Student: What chemical problem does this site pose for a binder?

Tutor: The target, a TF-B3 domain-containing protein from Myrtoideae, mixes aromatic and aliphatic side chains with polar and charged ones. A binder has to cover the greasy patches without leaving polar groups stranded away from water. All structures and outcomes here are computed, with effects judged from a model's assessment of the interface and nothing measured in a lab.

Student: The target sequence is: MEKRLTHSDLGHLSRLLIGQDLVKSHFLRWMSEETVRQVESGQGADVIVRDMDTSSEHRLVFVFWASSGSYVLKGGWIKEFVKRRGLATGDEVGIYWEPIASEFHFSLLHRAN

The starting minibinder is: SLTIRVYERDGRLYIEVRASGRRAREYAAFIEQIQQFFKRGKPSEATVRSWQEYARRVERALQ

Co-folded model of the target and the binder:
């Protein structure tokens, strides 16, 4: 899926917010049942997010927040991606689940400025 | 079996997949689903190399 980063995705919440429809259509159908259970239970699944631009692996948590009805990548998003890559509001990123390696792939698709 | 070619052309990343067998064809469908996200912006050489390395790993896993 492709997402244009918002101000809140760069804030102190240290999370990338992803819409339910995108997660259901692009990620959950490719994940194992155990991973989906962990994500949707509110416990969260430990996941690897591979940065395809730098060939680096980063450990985050993928979880459904029932209170907001949102899926998020958290647990280091600011440090491991926003600060490390210099991400800014309006930047477009590509995020998809890779089912063979059981990990997310990240790419910076477009700088806003 | 699965063969994946990754290259840059006209400022875009292309991923071409050729598959035989059930598991390889299921993976080819996944690649087709995500290819649309690579139509924007010129990829860096590092990005292209990362995808080429990824392609080799997937080919081995699906041998």

How do they meet?

Tutor: Through two binder helices. On the first, Y27, F30 and I34 cover the target's W30 and its stretch from Y96 to I100. The second runs past target M52, D53, S55, H105 and I100. Each step is compared with the parent sequence, the best design up to that point.

Student: Characterise the binding outcome of the swap W51→H.

Tutor: Greatly improved predicted binding, so it joins the parent sequence. On the second helix, histidine still rests against target M52, as tryptophan did, and adds a hydrogen bond to target Y96. Binder Q33 also gains a bond to the target's S25 backbone, and binder F38 reaches target L109. A smaller, polar ring seems to suit the nearby tyrosine hydroxyl.

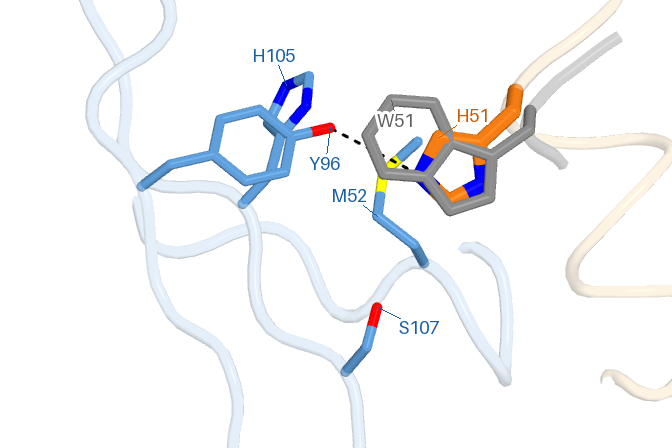
W51→H beside target M52 and Y96, with the old side chain gray, the new one orange and target residues blue. In every panel, a dashed line is a polar contact in that particular model; a bond that most other predictions lack is treated as absent in the text.

Student: If Q33→R + H51→Q + L62→R were made, would you call the result a stronger or weaker binder?

Tutor: Much weaker, by prediction, and the model cannot place it reliably. In the parent, Q33 hydrogen-bonds to target S25 and W30, H51 bonds to target Y96, and L62 covers target I100. Three contact points change together, so none can be singled out.

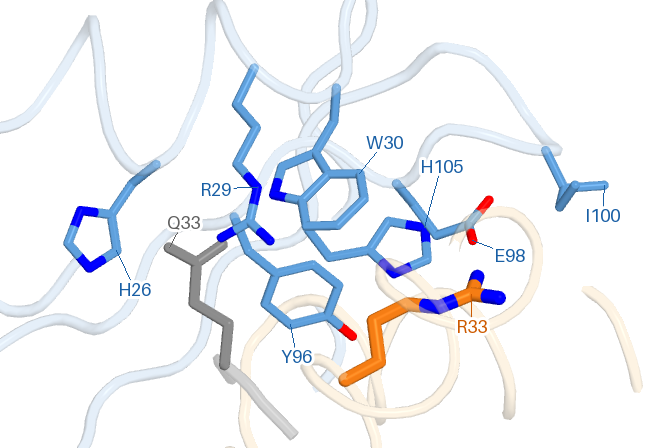
Q33→R overlaid on the parent's pose, near target H26, R29 and W30.

Student: Can I order I34→V without worrying about losing binding?

Tutor: No, binding is predicted to drop. Valine still touches target Y96 from the first helix, and binder F37 even picks up target G94. One carbon fewer may make a looser fit, but the contacts don't explain the loss.

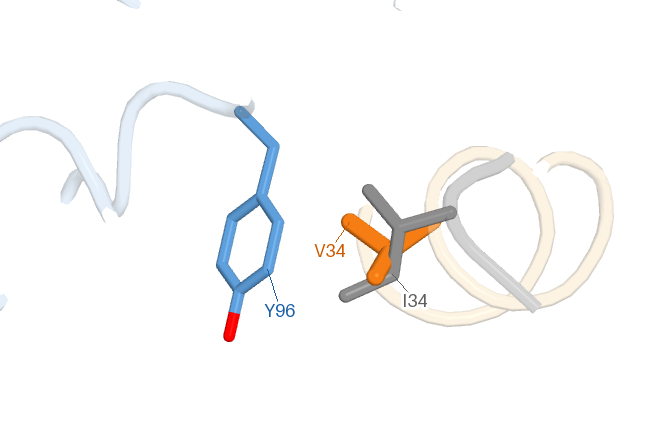
I34→V beside target Y96.

Student: Characterise the outcome of H51→M.

Tutor: Impaired binding is predicted. Methionine keeps the contact with target M52 but loses the bond to Y96. Despite small gains elsewhere, binder F30 slips off target W97 and E98, and Q33 releases target S25. Both tryptophan and methionine lack histidine's bond here, which suggests that it matters.

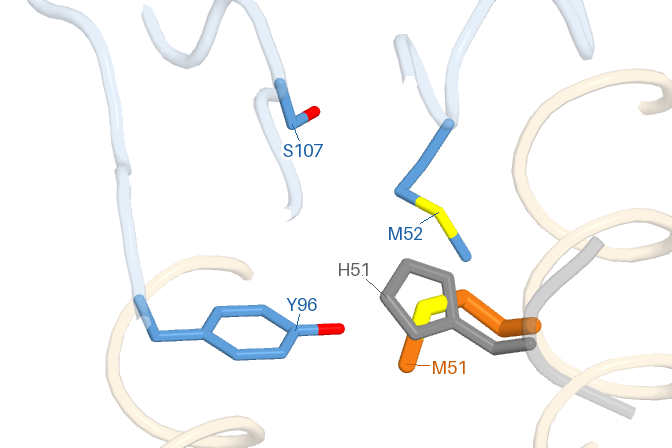
H51→M near target M52, Y96 and S107.

Student: Would E26→R + Q33→I + A46→L be stronger or weaker?

Tutor: Far weaker in the prediction, with no dependable docking. Binder E26 only grazes target W30, and A46 only grazes target M52 and D53. Isoleucine cannot make Q33's side-chain hydrogen bonds, a plausible cost, though the reversed charge or added bulk could also be responsible.

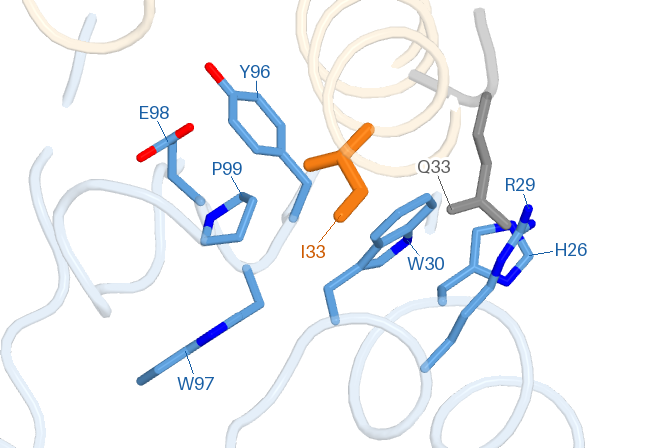
Q33→I overlaid on the parent's pose, near target H26, R29 and W30.

Student: Can I order Y27→V + I34→Y + H51→R without losing binding?

Tutor: No, expect a steep drop; the model settles on no trustworthy arrangement. Valine gives up the ring that bonds to target E98 and lies across P99 and I100. The other swaps put larger side chains at two positions facing target Y96. Any of these could hurt.

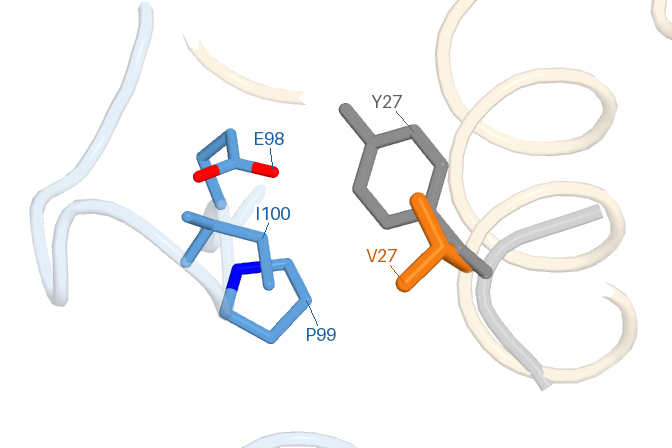
Y27→V overlaid on the parent's pose, beside target E98, P99 and I100.

Student: How would you characterise E26→D + F30→W + I34→V?

Tutor: Severely impaired predicted binding. Yet the binder's new tryptophan retains phenylalanine's contacts with target W30 and Y96 through P99, and adds a bond to the W97 backbone. Binder D26 still skims target W30, V34 still meets target Y96, and R40 gains a salt bridge to target E2. The valine was unfavorable alone, but nothing in these contacts accounts for so large a fall.

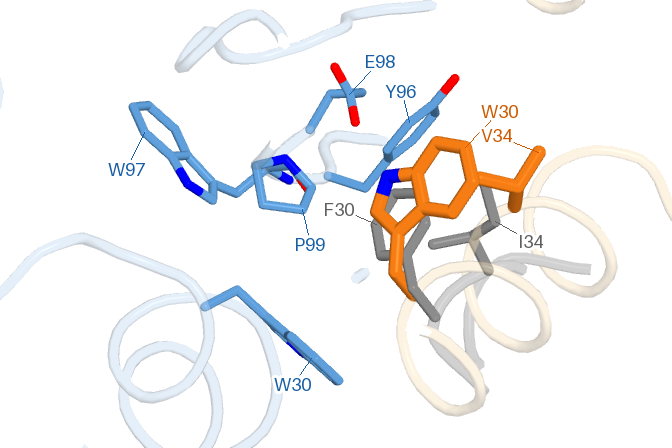
F30→W + I34→V against target W30 and Y96 through P99.

Student: Does I34→W give a stronger or weaker binder?

Tutor: A much weaker one, as modelled. Isoleucine touched only target Y96, whereas tryptophan also reaches M1, H26 and F27. However, binder H51 loses its bond to Y96. The bulky ring probably disturbs the fit around that tyrosine, and touching more residues doesn't compensate.

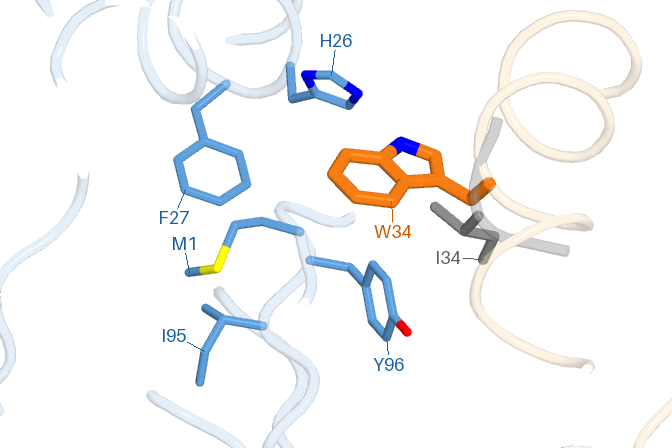
I34→W among target M1, H26, F27 and Y96.

Student: Can I order E8→L without worrying?

Tutor: Yes, predicted binding holds steady, though the swap isn't carried forward. Position 8 lies on the binder's first strand, where neither residue makes lasting contact with the target. Binder F38 loses touch with target L109 at no apparent cost.

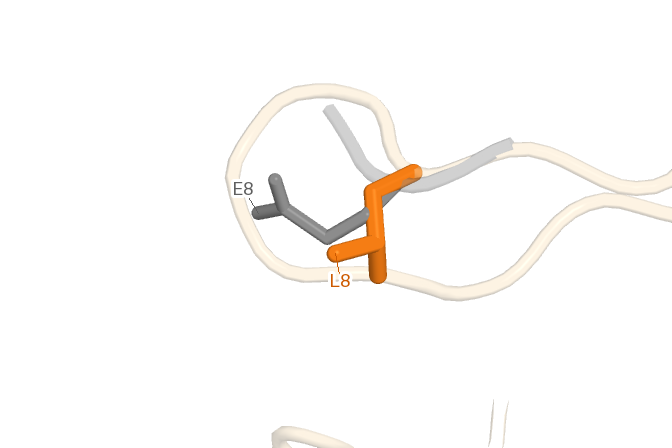
E8→L, with no target residue close enough to be drawn.

Student: Characterise the outcome of F37→M.

Tutor: Improved predicted binding, and the parent sequence now carries M37 along with H51. At this first-helix position, methionine keeps phenylalanine's contacts with target M1, E2 and Y96 and adds G94. A flexible chain may settle against these strands more closely than a rigid ring, especially where glycine leaves the backbone exposed.

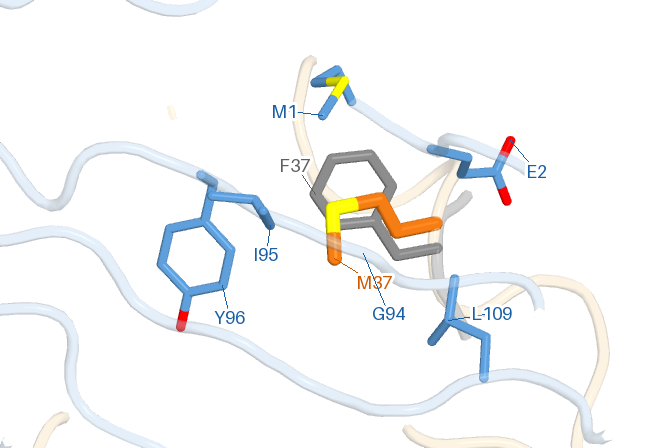
F37→M near target M1, E2, G94 and Y96.

Student: On this parent, is I34→V stronger or weaker?

Tutor: Neither; the prediction is comparable, and I34 stays. Valine again touches target Y96, while binder Y27 loses some packing against target E98. The same swap was unfavorable beside F37, so its cost may depend on that neighbor, one helical turn away.

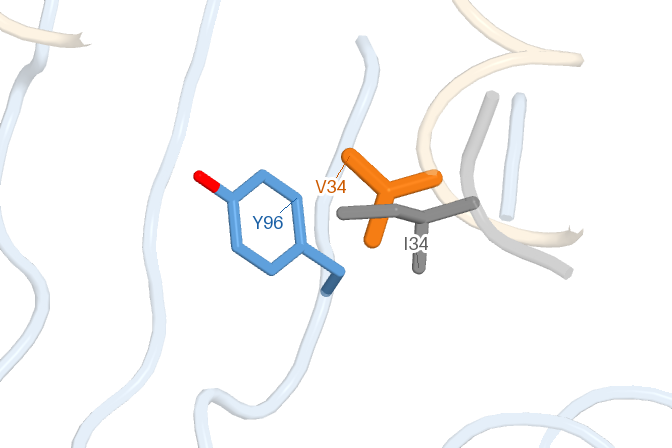
I34→V next to target Y96.

Student: Can I order F30→H without losing binding?

Tutor: No, predicted binding falls. Histidine makes hydrogen bonds to target W30 and the W97 backbone, but its packing shrinks to W30 and P99, where phenylalanine also covered Y96, W97 and E98. Binder Y27 also packs less against target E98. Here, new polar bonds apparently cannot replace a broad nonpolar face.

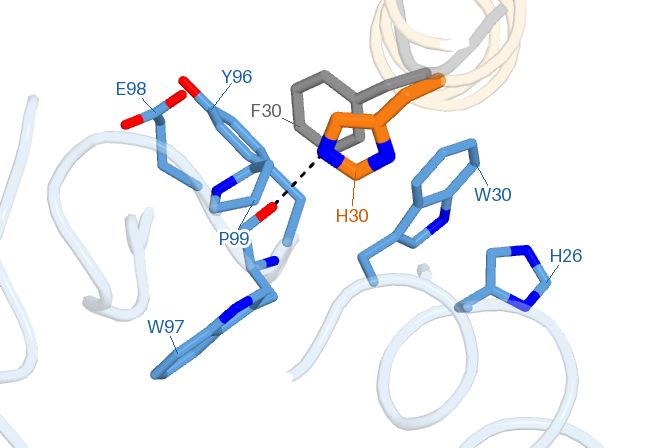
F30→H near target W30, W97 and P99.

Student: Characterise the outcome of A29→E.

Tutor: Essentially unchanged predicted binding, so the parent is kept. On the first helix, alanine just brushes target W30, while glutamate forms a salt bridge with target R29. Exposed charge pairs often gain little, because water already satisfies both partners, and that may apply here.

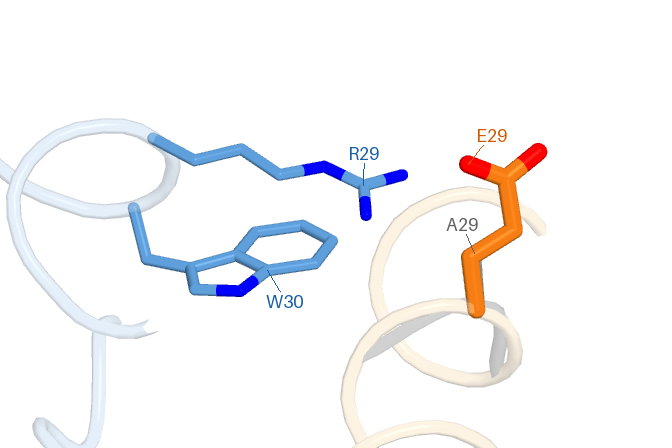
A29→E near target R29 and W30.

Student: Stronger or weaker with Q33→E + M37→W + S50→G?

Tutor: Much weaker, the model predicts. Binder E33 bonds to target H26 but loses glutamine's bonds to S25 and W30. Binder W37 extends methionine's contacts to target I95 and L109. Glycine removes S50's bonds to target S55 and the M52 backbone, and it tends to loosen helices. Lost hydrogen bonds on both helices are a likely cause, though the swaps can't be separated.

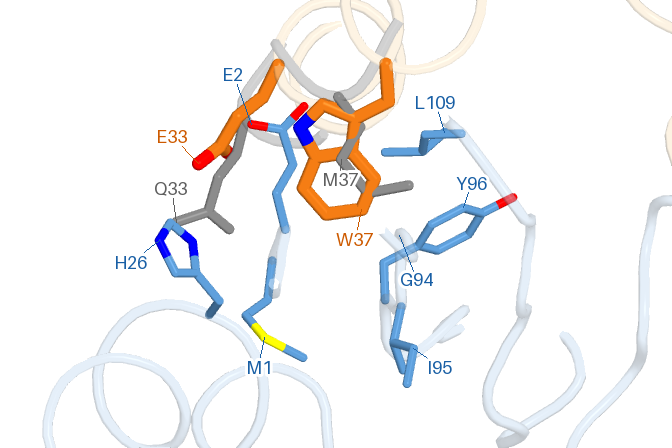
M37→W + Q33→E near target M1, E2, H26, Y96 and L109.

Student: Can I order L62→R without worrying?

Tutor: No, binding is expected to drop. At the end of the second helix, arginine still touches target I100, but its charged tip is probably a poorer match than leucine for that hydrocarbon. The first helix changes contacts too: M37 and F38 reach target L109 and S107, while Y27 loses packing on target E98 and Q33 leaves target S25 and H26.

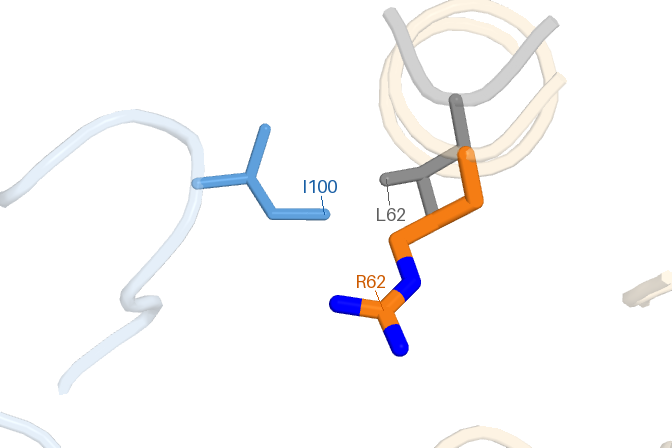
L62→R beside target I100.

Student: Characterise the outcome of Q36→H + F38→M + R40→E.

Tutor: Heavily impaired predicted binding, with no convincing placement on the target. In the parent, Q36 scarcely reaches target E2, F38 leans on target L109, and the loop residue R40 has no persistent partner. Such sparse contacts don't explain the result. Reversing a charge near the target's acidic residues might contribute, but that is a guess.

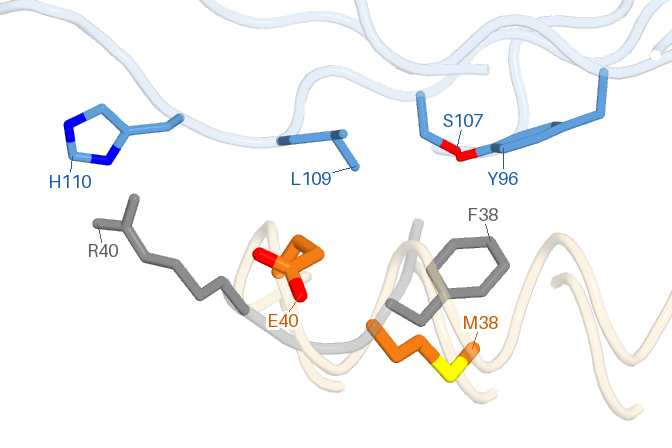
F38→M + R40→E with target Y96, S107, L109 and H110.

Student: Would A29→E + R40→G + Y54→H be stronger or weaker?

Tutor: Stronger by prediction, and all three enter the parent sequence. Binder E29 pairs with target R29, while position 40 still has no stable contact. On the second helix, Y54 lay against target M52 and H105; histidine keeps H105 and both packs against and hydrogen-bonds to E98. Binder F38 leaves target L109. Since A29→E alone was neutral, the other swaps probably matter. Histidine's bond to the carboxylate is an attractive explanation, but it isn't isolated from the glycine's effect.

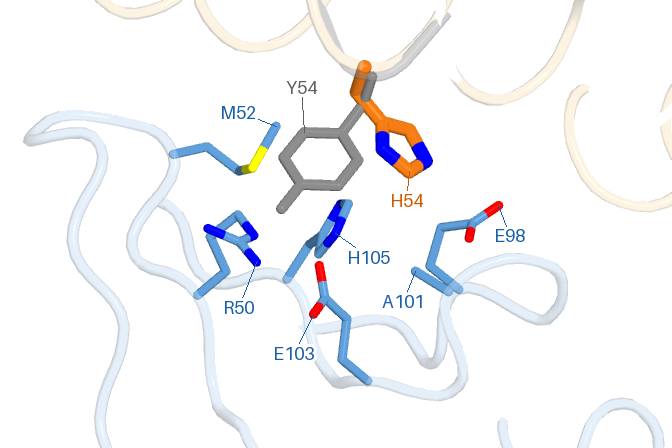
Y54→H among target M52, E98 and H105.

Student: Can I order F30→I without losing binding?

Tutor: No, the model expects weaker binding. Isoleucine keeps target W30, Y96 and P99 but misses W97 and E98, and binder Q33 loses its bonds to target S25 and W30. New contacts from binder E26, M37 and F38 don't make up for that. Being nonpolar seems insufficient without phenylalanine's flat shape and reach.

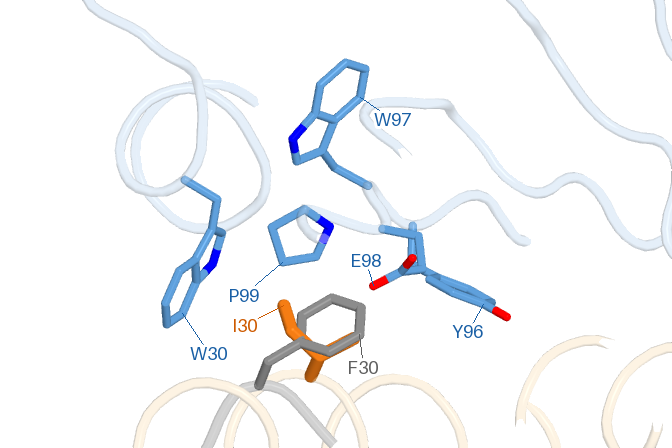
F30→I near target W30 and Y96 through P99.

Student: Which design comes out best overall?

Tutor: The one carrying A29→E + F37→M + R40→G + W51→H + Y54→H. It is predicted to bind far better than the start, with a confidently modelled interface.

Its sequence is: SLTIRVYERDGRLYIEVRASGRRAREYAEFIEQIQQMFKGGKPSEATVRSHQEHARRVERALQ

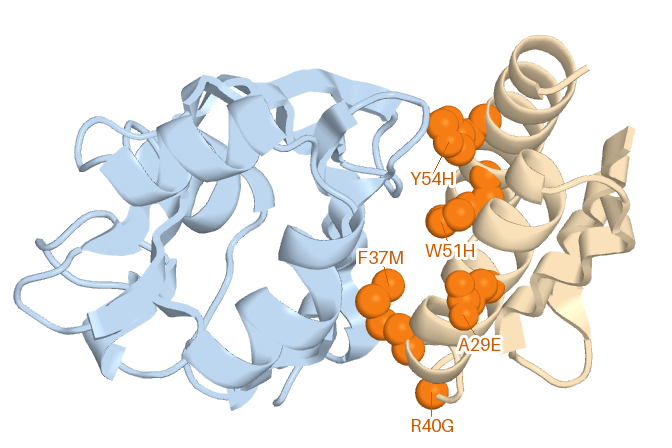
The final complex, with the target pale blue, the binder pale orange and side chains that differ from the start as orange spheres.

Student: So what does this target want from a binder?

Tutor: The predictions favor a fitted nonpolar center bordered by hydrogen bonds. On the binder's first helix, that means phenylalanine at 30 across target W30 and Y96 through P99, a modest branched residue at 34 against target Y96, and flexible methionine at 37 over target G94. On the second, they favor histidine at 51, bonding to target Y96, and leucine at 62 against target I100. Histidine at 54, bonding to target E98, is supported only in combination.

The modelled interface also rests on binder Y27 at target E98 through I100, Q33 at target S25 and W30, T47 at target D53, S50 at target M52 and S55, and V58 at target I100, although none was swapped alone. The salt bridge from binder E29 looks optional.

The predictions argue against tryptophan at 34, smaller side chains at 30, arginine at 62, and giving up the hydrogen bond at 51. Extra contacts tend not to pay when established ones are lost in exchange.